The surface this binder covers is a long groove between helices of a rodent glutathione S-transferase, with an exposed strand edge on one side. The binder, a miniprotein of 81 residues, pairs its first strand with that edge and lays its second helix in the groove, with its first helix alongside.

The target sequence is: MFDQVPMVEIDGMKLAQTRAILNYIATKYDLYGKDMKERALIDMYTEGILDLTEMIGQVVLCPPDQREAKTALAKDRTKNRYLPAFEKVLKSHGQDYLVGNRLTRVDIHLLELLLYVEELDASLLTPFPLLKAFKSRISSLPNVKKFLQPGSQRKPPLDAKQIEEARKIFKF

The starting binder is: MRIVIDDDGTLRLYDNEDELVGVLDPDGIDDDDFSDFVEAFREVPAEYFSAGLLSPTESSEAKIMLMLILVAIAQERRRRR

Predicted structure:
């Protein structure tokens, strides 16, 4: 198996595919909701988060003559659809987490999205104080904080030889 | 890349040649080797995405996976104490 997704070995099992691994870990450690209703909310929010992630990422991957239009669309959807929706979720219950008043997997998904949005254009977060507080709160969890800290050295960009080696491993 | 999660929460990381490249204790993450490992794991999906080797979703979920593992193990170790 040469997918870009890491394989995880846990409980005597070799698991592949990131989504399956995420589901197993979240279920095992009680991070996937207390019941079917919470799980449905977690799944629904996760799919929305991934939809915007894909849209923002296509700015980089699209042909250059489309990049200005795709950037504008991604910023518009971020500002007018997705961030308002998640801000409203946090406002609706006044709690520190998206679902169930405790940490679940979807809080990590939202954190990653907010970091991606900030990379695109940090001003997009300005109108959303609850999301800004959320981002700070989840980023401050000890092992999350360590994961997010810059390393002591910057890795150089992949050169053409390194890209060719990666293609052999990941079968692009 | 293969991550082995031991019953005690220790992580063992193997590269694509199945060589052991790291042993990580999430609670003992003060040393430079852990920081270098986490940085490499975080940066490689981003670099592969920029090179067109990962979709945006694949890159995002790989990062989320490691963060979730680290959070889950910390939570489990507190329960056992």
């Amino acid at each position: 198996m040469f997918d870009q997704v890491p394989m995880v070995e846990i409980d005597g099992m070799k698991l592949a595919q990131t989504r399956a691994i995420l589901n197993y870990i979240a279920t095992k450690y009680d991070l996937y909701g207390k019941d079917m209703k919470e799980r449905a909310l977690i799944d629904m929010y996760t799919e929305g988060i991934l939809d915007l992630t894909e849209m923002i990422g296509q700015v980089v991957l699209c042909p250059p003559d489309q990049r200005e239009a795709k950037t504008a669309l991604a910023k518009d959807r971020t500002k007018n659809r997705y961030l308002p929706a998640f801000e409203k979720v946090l406002k609706s219950h006044g709690q520190d987490y998206l679902v169930g008043n405790r940490l679940t997997r979807v809080d990590i998904h939202l954190l990653e999205l907010l970091l991606y949005v900030e990379e695109l254009d940090a001003s997009l977060l300005t109108p959303f104080p609850l999301l800004k507080a959320f981002k700070s709160r989840i980023s401050s969890l000890p092992n999350v904080k360590k994961f997010l800290q810059p390393g002591s050295q910057r890795k150089p960009p992949l050169d053409a030889k390194q890209i060719e080696e990666a293609r052999k491993i990941f079968k692009f | 890349m293969r991550i082995v999660i031991d019953d005690d929460g220790t992580l063992r990381l193997y590269d694509n040649e199945d060589e052991l490249v790291g042993v990580l204790d999430p609670d003992g993450i003060d040393d430079d080797d852990f920081s270098d490992f986490v940085e490499a794991f975080r940066e490689v999906p981003a670099e592969y995405f920029s090179a067109g080797l990962l979709s945006p979703t694949e890159s995002s979920e790989a990062k989320i996976m490691l963060m979730l593992i680290l959070v889950a193990i910390a939570q489990e170790r507190r329960r056992r104490r």

Every structure and binding outcome here is a computer prediction, not a measurement. Each trial edits the parent sequence, meaning the best binder so far, and is compared with it.

We begin with Ile3Val/Ala72Phe. The binder's Ile3 makes backbone hydrogen bonds to target Met7 and Glu9, and Ala72 rests on target Tyr29. The result is a large predicted loss. Val3 keeps the bonds and Phe72 reaches target Leu31, but binder Leu68 loses target Ile25 and Ala26, so the ring may be crowding the helix out of its seat.

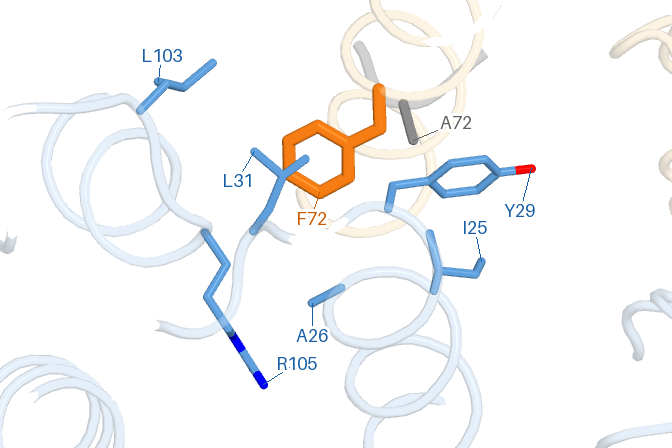
Ala72Phe near target Tyr29 and Leu31, with the old side chain gray, the new one orange and target residues blue. Here and below, any dashes link polar atoms that lie close in one sampled model; some don't hold up in repeat predictions, and the text doesn't count them.

In Ile5Lys/Arg42Gln/Lys63Glu, Ile5 starts against target Val8 and Ile10, Arg42 bonds to the backbone of target Phe147, and Lys63 forms a salt bridge with target Glu112. The edits are predicted to destabilize the complex severely, and no reliable binding arrangement emerges. Like charges facing each other at Glu112, or a charge on the strand's hydrophobic patch, could be responsible.

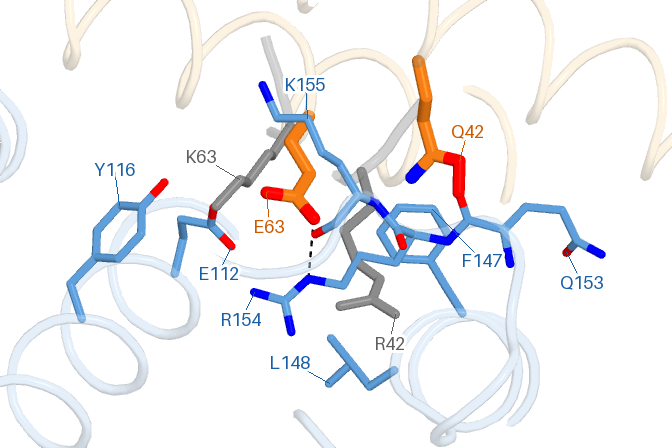
Lys63Glu and Arg42Gln with target Glu112, Phe147 and Arg154.

Next is Val38Leu/Ala40Glu/Leu68Phe. Val38 touches target Phe147, Ala40 has no lasting partner, and Leu68 sits among target Ile25, Ala26, Leu31 and Arg105. Predicted binding hardly moves. Phe68 adds target Leu22 and Ile108, and Glu40 pairs with target Lys155, while Leu38 only grazes Phe147. The pocket seems to accept a larger hydrophobic group.

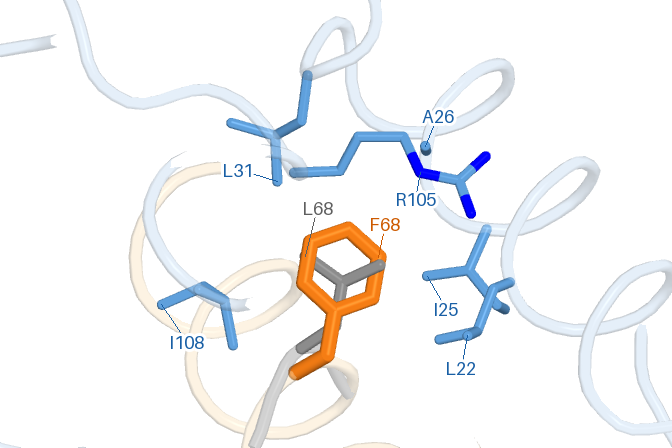
Leu68Phe among target Leu22, Ile25, Leu31 and Ile108.

Glu43Arg/Arg79Tyr changes two peripheral residues: Glu43 brushes target Lys155, and Arg79 has no stable contact. We see a predicted loss. Neither replacement engages the target, so the contacts explain little, though a positive charge near Lys155 may be unwelcome.

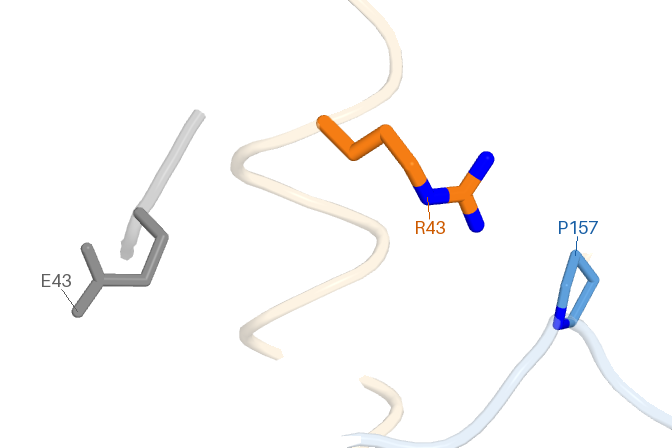
Glu43Arg near target Pro157, with the old binder overlaid on the new pose.

With Ile29Leu/Leu53Glu/Ala72Phe, Ile29 initially skims target Asn143 and Lys146, Leu53 has no regular partner, and Ala72 lies on target Tyr29. This is predicted to destabilize the complex. Leu29 drifts free, Glu53 grazes target Gln4, and Phe72 only brushes target Leu31. Binder Leu68 again loses target Ala26, which suggests crowding, although Phe72 is never tested alone.

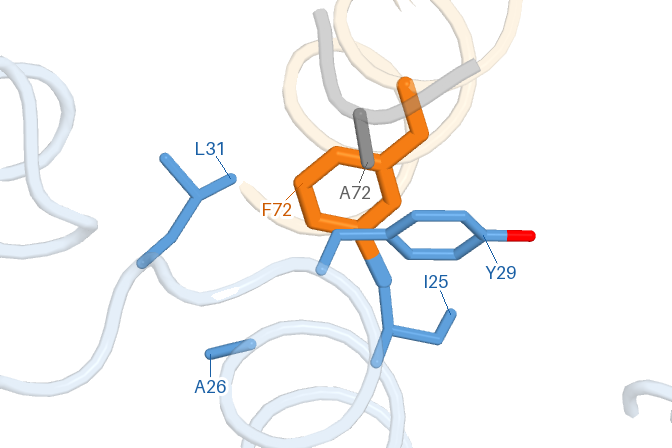
Ala72Phe beside target Ile25, Ala26, Tyr29 and Leu31.

Now consider Arg42Tyr/Pro45Asn/Pro56Phe. Arg42 bonds to the backbone of target Phe147, Pro45 has no steady contact, and Pro56 meets target Glu54, Gly57 and Leu61. The trio is predicted to stabilize the complex and becomes the parent sequence. Phe56 spreads over target Thr53, Ile56, Gly57, Val60 and Tyr116. Tyr42 keeps the bond and lies against target Phe147, Arg154 and Lys155, while Asn45 stays unengaged. Either ring could help by burying more surface.

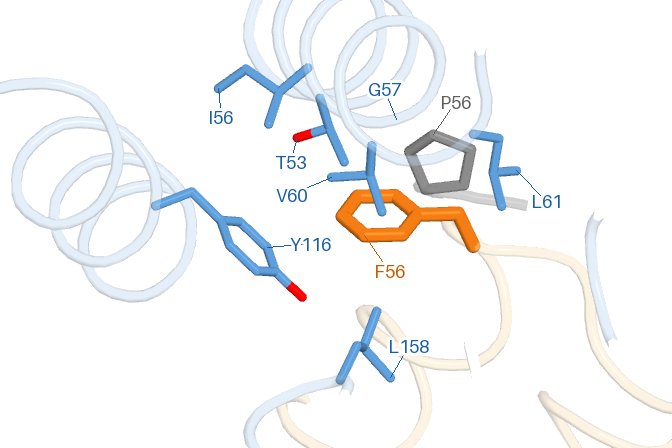
Pro56Phe with target Thr53, Ile56, Val60 and Tyr116.

Tyr42Lys/Ile64Val replaces that new tyrosine and shortens Ile64, which contacts target Ile108, His109 and Glu112. A predicted gain follows, and both edits are carried forward. Lys42 retains the bond and packing at target Phe147, Val64 keeps the same neighbors, and binder Glu39 now meets target Gly151. A smaller residue may seat the helix more comfortably, but the contacts give no clear explanation.

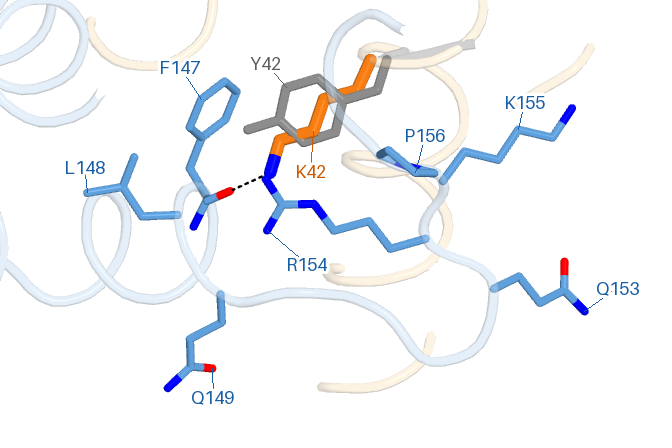
Tyr42Lys beside target Phe147, Arg154 and Lys155.

We turn to Glu61Gln/Leu68Lys/Leu70Ala. Glu61 pairs with target Arg19, Leu68 fills the pocket by target Ile25 and Arg105, and Leu70 lies on target Asn143. The predicted loss is large, and the model cannot place the binder with confidence. Burying Lys68 beside an arginine is a likely cost, perhaps compounded by lost packing at position 70.

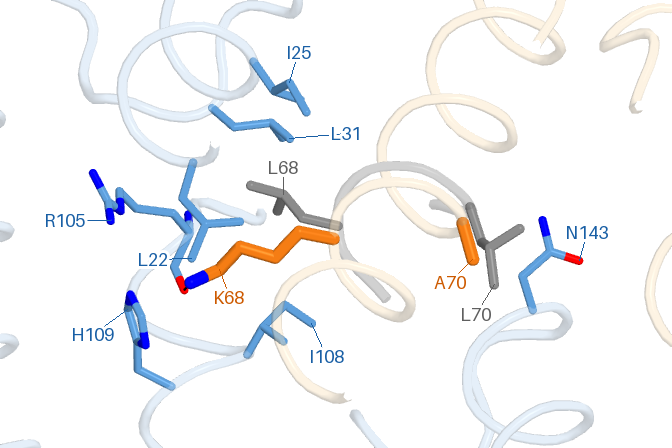
Leu68Lys and Leu70Ala with target Ile25, Leu31, Arg105 and Asn143.

In Lys63Arg/Val71Ile, Lys63 holds target Glu112, Tyr116 and Phe147, while Val71 lightly touches target Leu103, Asn143 and Val144. The prediction is essentially unchanged. Arg63 preserves the salt bridge but drops the hydrogen bond to Tyr116. Ile71 fits against target Leu103, Ile108 and Val144, as binder Leu68 loses target Ala26 and Leu31, so these shifts may cancel.

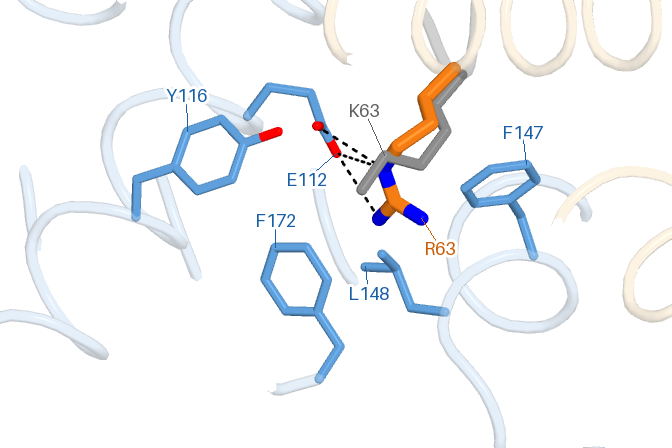
Lys63Arg with target Glu112, Tyr116 and Phe147.

Ile3Ala/Phe41Tyr alters the strand residue bonded to target Met7 and Glu9, and a ring that skims target Phe147. It brings a predicted loss. Ala3 keeps the backbone bonds, and Tyr41 has no lasting contact. The cause may lie within the binder, since alanine favors strands less than isoleucine does.

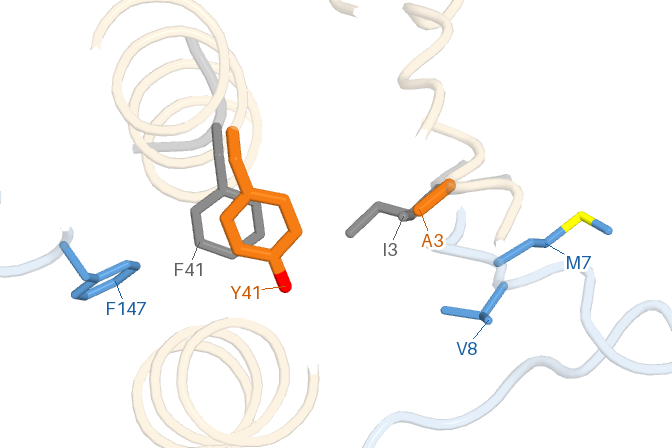
Ile3Ala and Phe41Tyr with target Met7, Val8 and Phe147.

For Lys42Phe/Leu53Arg, Lys42 begins bonded to target Phe147, and Leu53 rests on target Gln4. There is no appreciable predicted change. Both replacements keep those neighbors, though Phe42 lacks the hydrogen bond, which therefore looks dispensable.

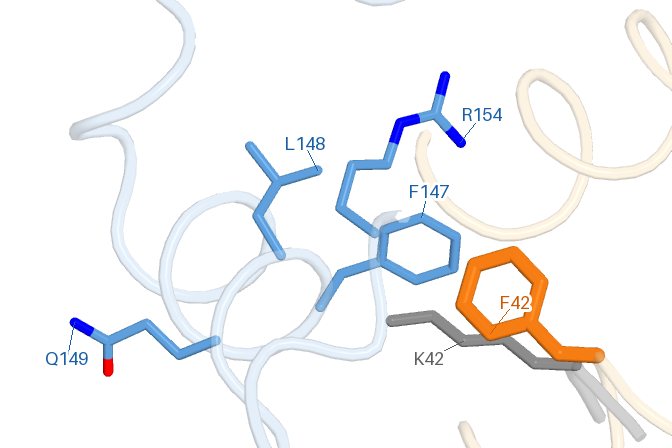
Lys42Phe near target Phe147 and Arg154.

Lys63Ala/Met67Leu changes the partner of target Glu112 and a methionine lying on target Ile108 and Phe147. The pair is predicted to destabilize the complex greatly. Leu67 keeps those contacts and adds target Val144, whereas Ala63 scarcely reaches Glu112 or Phe147. The missing salt bridge and packing are the likelier cause.

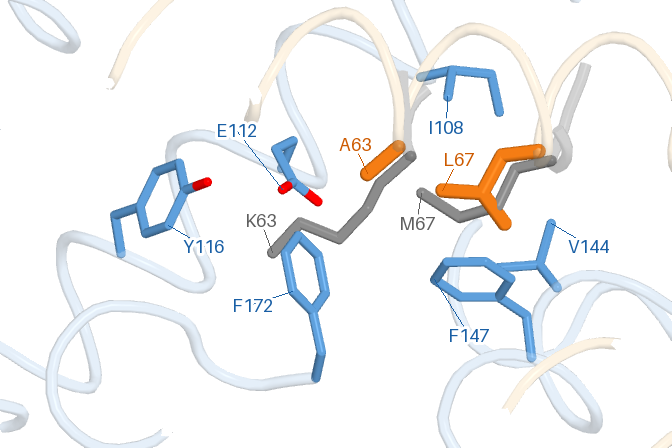
Lys63Ala and Met67Leu with target Ile108, Glu112, Val144 and Phe147.

Glu43Leu/Glu61Ala/Lys63Arg involves salt bridges to target Lys155, Arg19 and Glu112, respectively. Predicted binding stays about level. Leu43 grazes target Leu158 and Gln162, Ala61 touches target Thr18, and Arg63 keeps its bridge while reaching target Phe170. Of these charge pairs, the one with Glu112 seems to matter most.

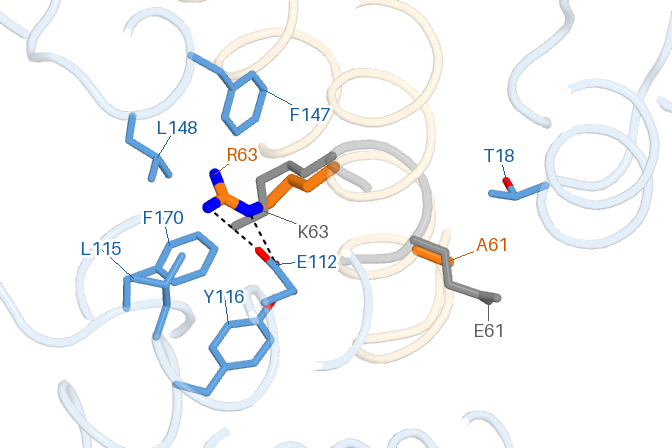
Lys63Arg and Glu61Ala with target Thr18, Glu112 and Phe170.

Then comes Phe56Asn/Glu61Asp/Lys63Phe. Phe56 covers the patch around target Val60, while Glu61 and Lys63 pair with target Arg19 and Glu112. Here the model predicts a large loss. Asp61 keeps its bridge, but Asn56 touches only target Gly57, and Phe63 lies against Glu112 without balancing its charge. Both of these latter changes probably contribute.

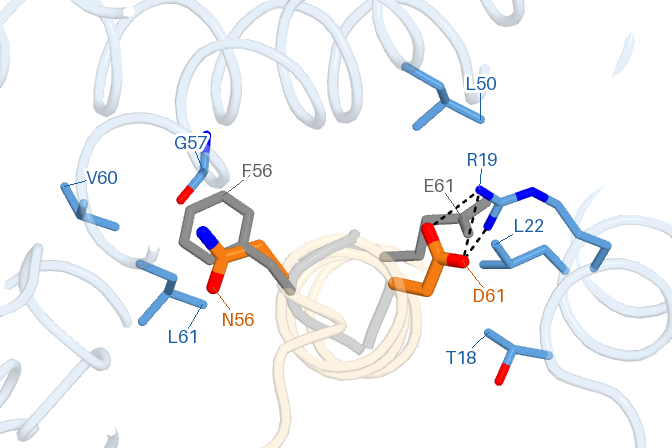
Phe56Asn and Glu61Asp with target Arg19, Gly57 and Val60.

In Glu39Gln/Glu61Asp, Glu39 starts bonded to the backbone of target Gly151, and Glu61 to the side chain of target Arg19. The predicted effect is neutral. Gln39 still touches Gly151, and Asp61 meets target Thr18 and Leu22. Both polar links disappear, suggesting that neither is essential.

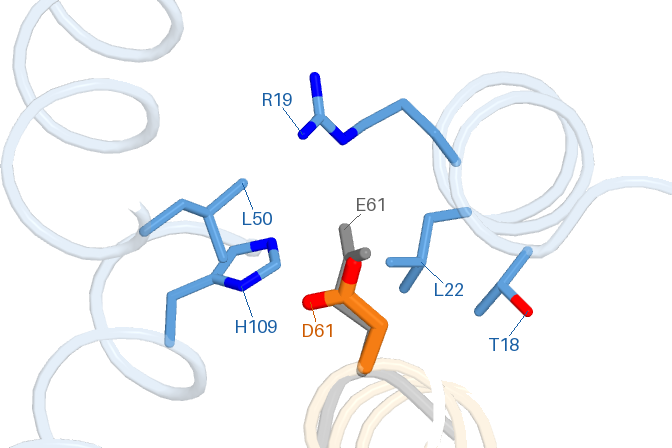
Glu61Asp among target Thr18, Arg19 and Leu22.

Leu53Ile/Glu58Pro changes a loop residue on target Gln4 and a helix residue that skims target Thr18. The complex is predicted to be far less stable. The binder shifts: Ile53 now brushes target Val60, Leu158 and Ala166, Pro58 has no steady partner, and binder Lys42 loses its packing with target Phe147. Proline, or a branched residue in the loop, may distort the start of the helix.

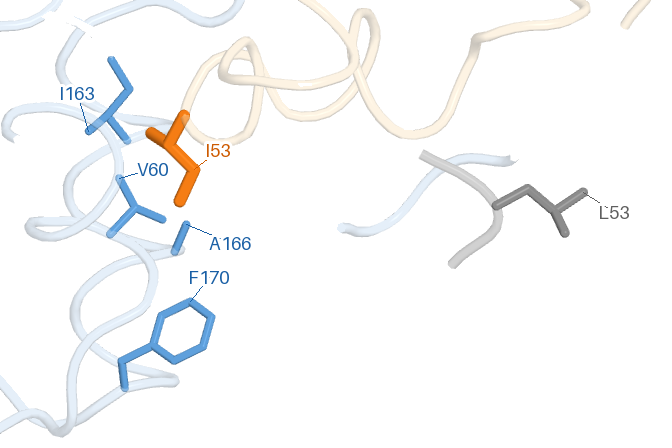
Leu53Ile near target Val60 and Ala166, with the old binder overlaid on the new pose.

Glu39Asp/Lys42Phe/Glu61Gln revisits the partners of target Gly151, Phe147 and Arg19. It gives neither a predicted gain nor a loss. Asp39 only grazes target Pro150 and Gln153, Phe42 lies on target Phe147, Gln153 and Arg154, and Gln61 hydrogen bonds to target His109. These sites appear able to trade one interaction for another.

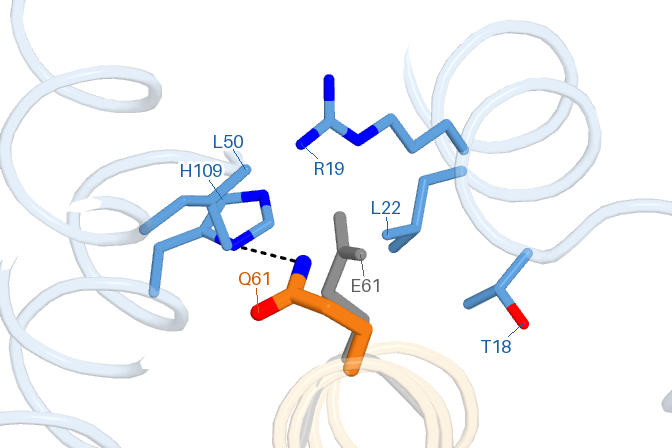
Glu61Gln with target Thr18, Leu50 and His109.

In Glu61Gln/Met65Trp, Glu61 pairs with target Arg19, and Met65 nestles among target Val8, Ile21 and Leu22. The outcome is a predicted loss. Gln61 gives up the bridge, and Trp65 adds target Ile25, while binder Ile5, Leu68 and Glu76 lose target Val8, Ala26 and Tyr29, respectively. Since Gln61 is tolerated in the previous trial, tryptophan's bulk is the stronger suspect.

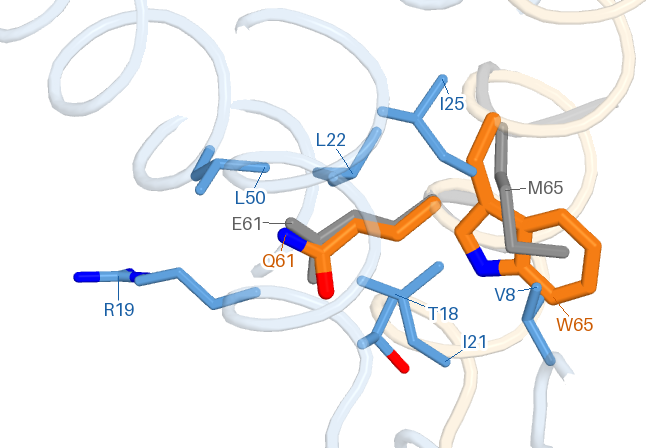
Glu61Gln and Met65Trp with target Val8, Arg19, Leu22 and Ile25.

The best design overall carries Arg42Lys/Pro45Asn/Pro56Phe/Ile64Val, with a large predicted gain over the start and a confidently modelled interface.

Its sequence is: MRIVIDDDGTLRLYDNEDELVGVLDPDGIDDDDFSDFVEAFKEVNAEYFSAGLLSFTESSEAKVMLMLILVAIAQERRRRR

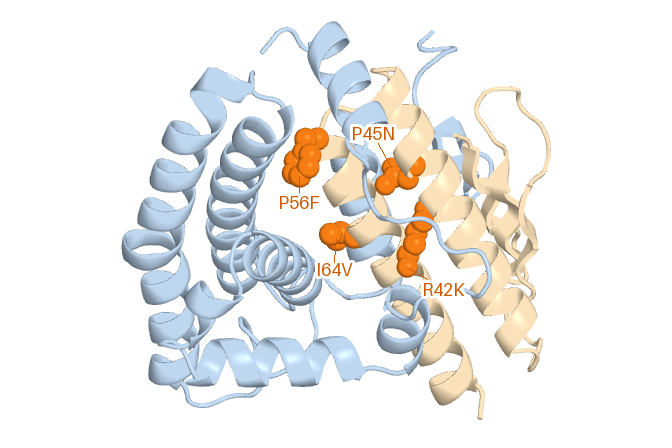
The final complex, with the target pale blue, the binder pale orange and side chains that differ from the start as orange spheres.

So what does this target want? The predictions favor a binder strand paired with target Met7 and Glu9, with isoleucine at binder positions 3 and 5. Along the second helix, they favor an aromatic ring at 56 against target Val60 and Tyr116, and lysine or arginine at 63 facing target Glu112. The groove suits moderately sized hydrophobic residues: valine at 64, methionine at 65 and 67, and leucine or phenylalanine at 68. Binder positions 39, 42 and 61 are more forgiving.

Because the edits come in groups, the cautions are inferences. The predictions argue against removing the positive charge at 63, burying a charge at 68, putting bulky rings at 65 or 72, and placing proline at 58.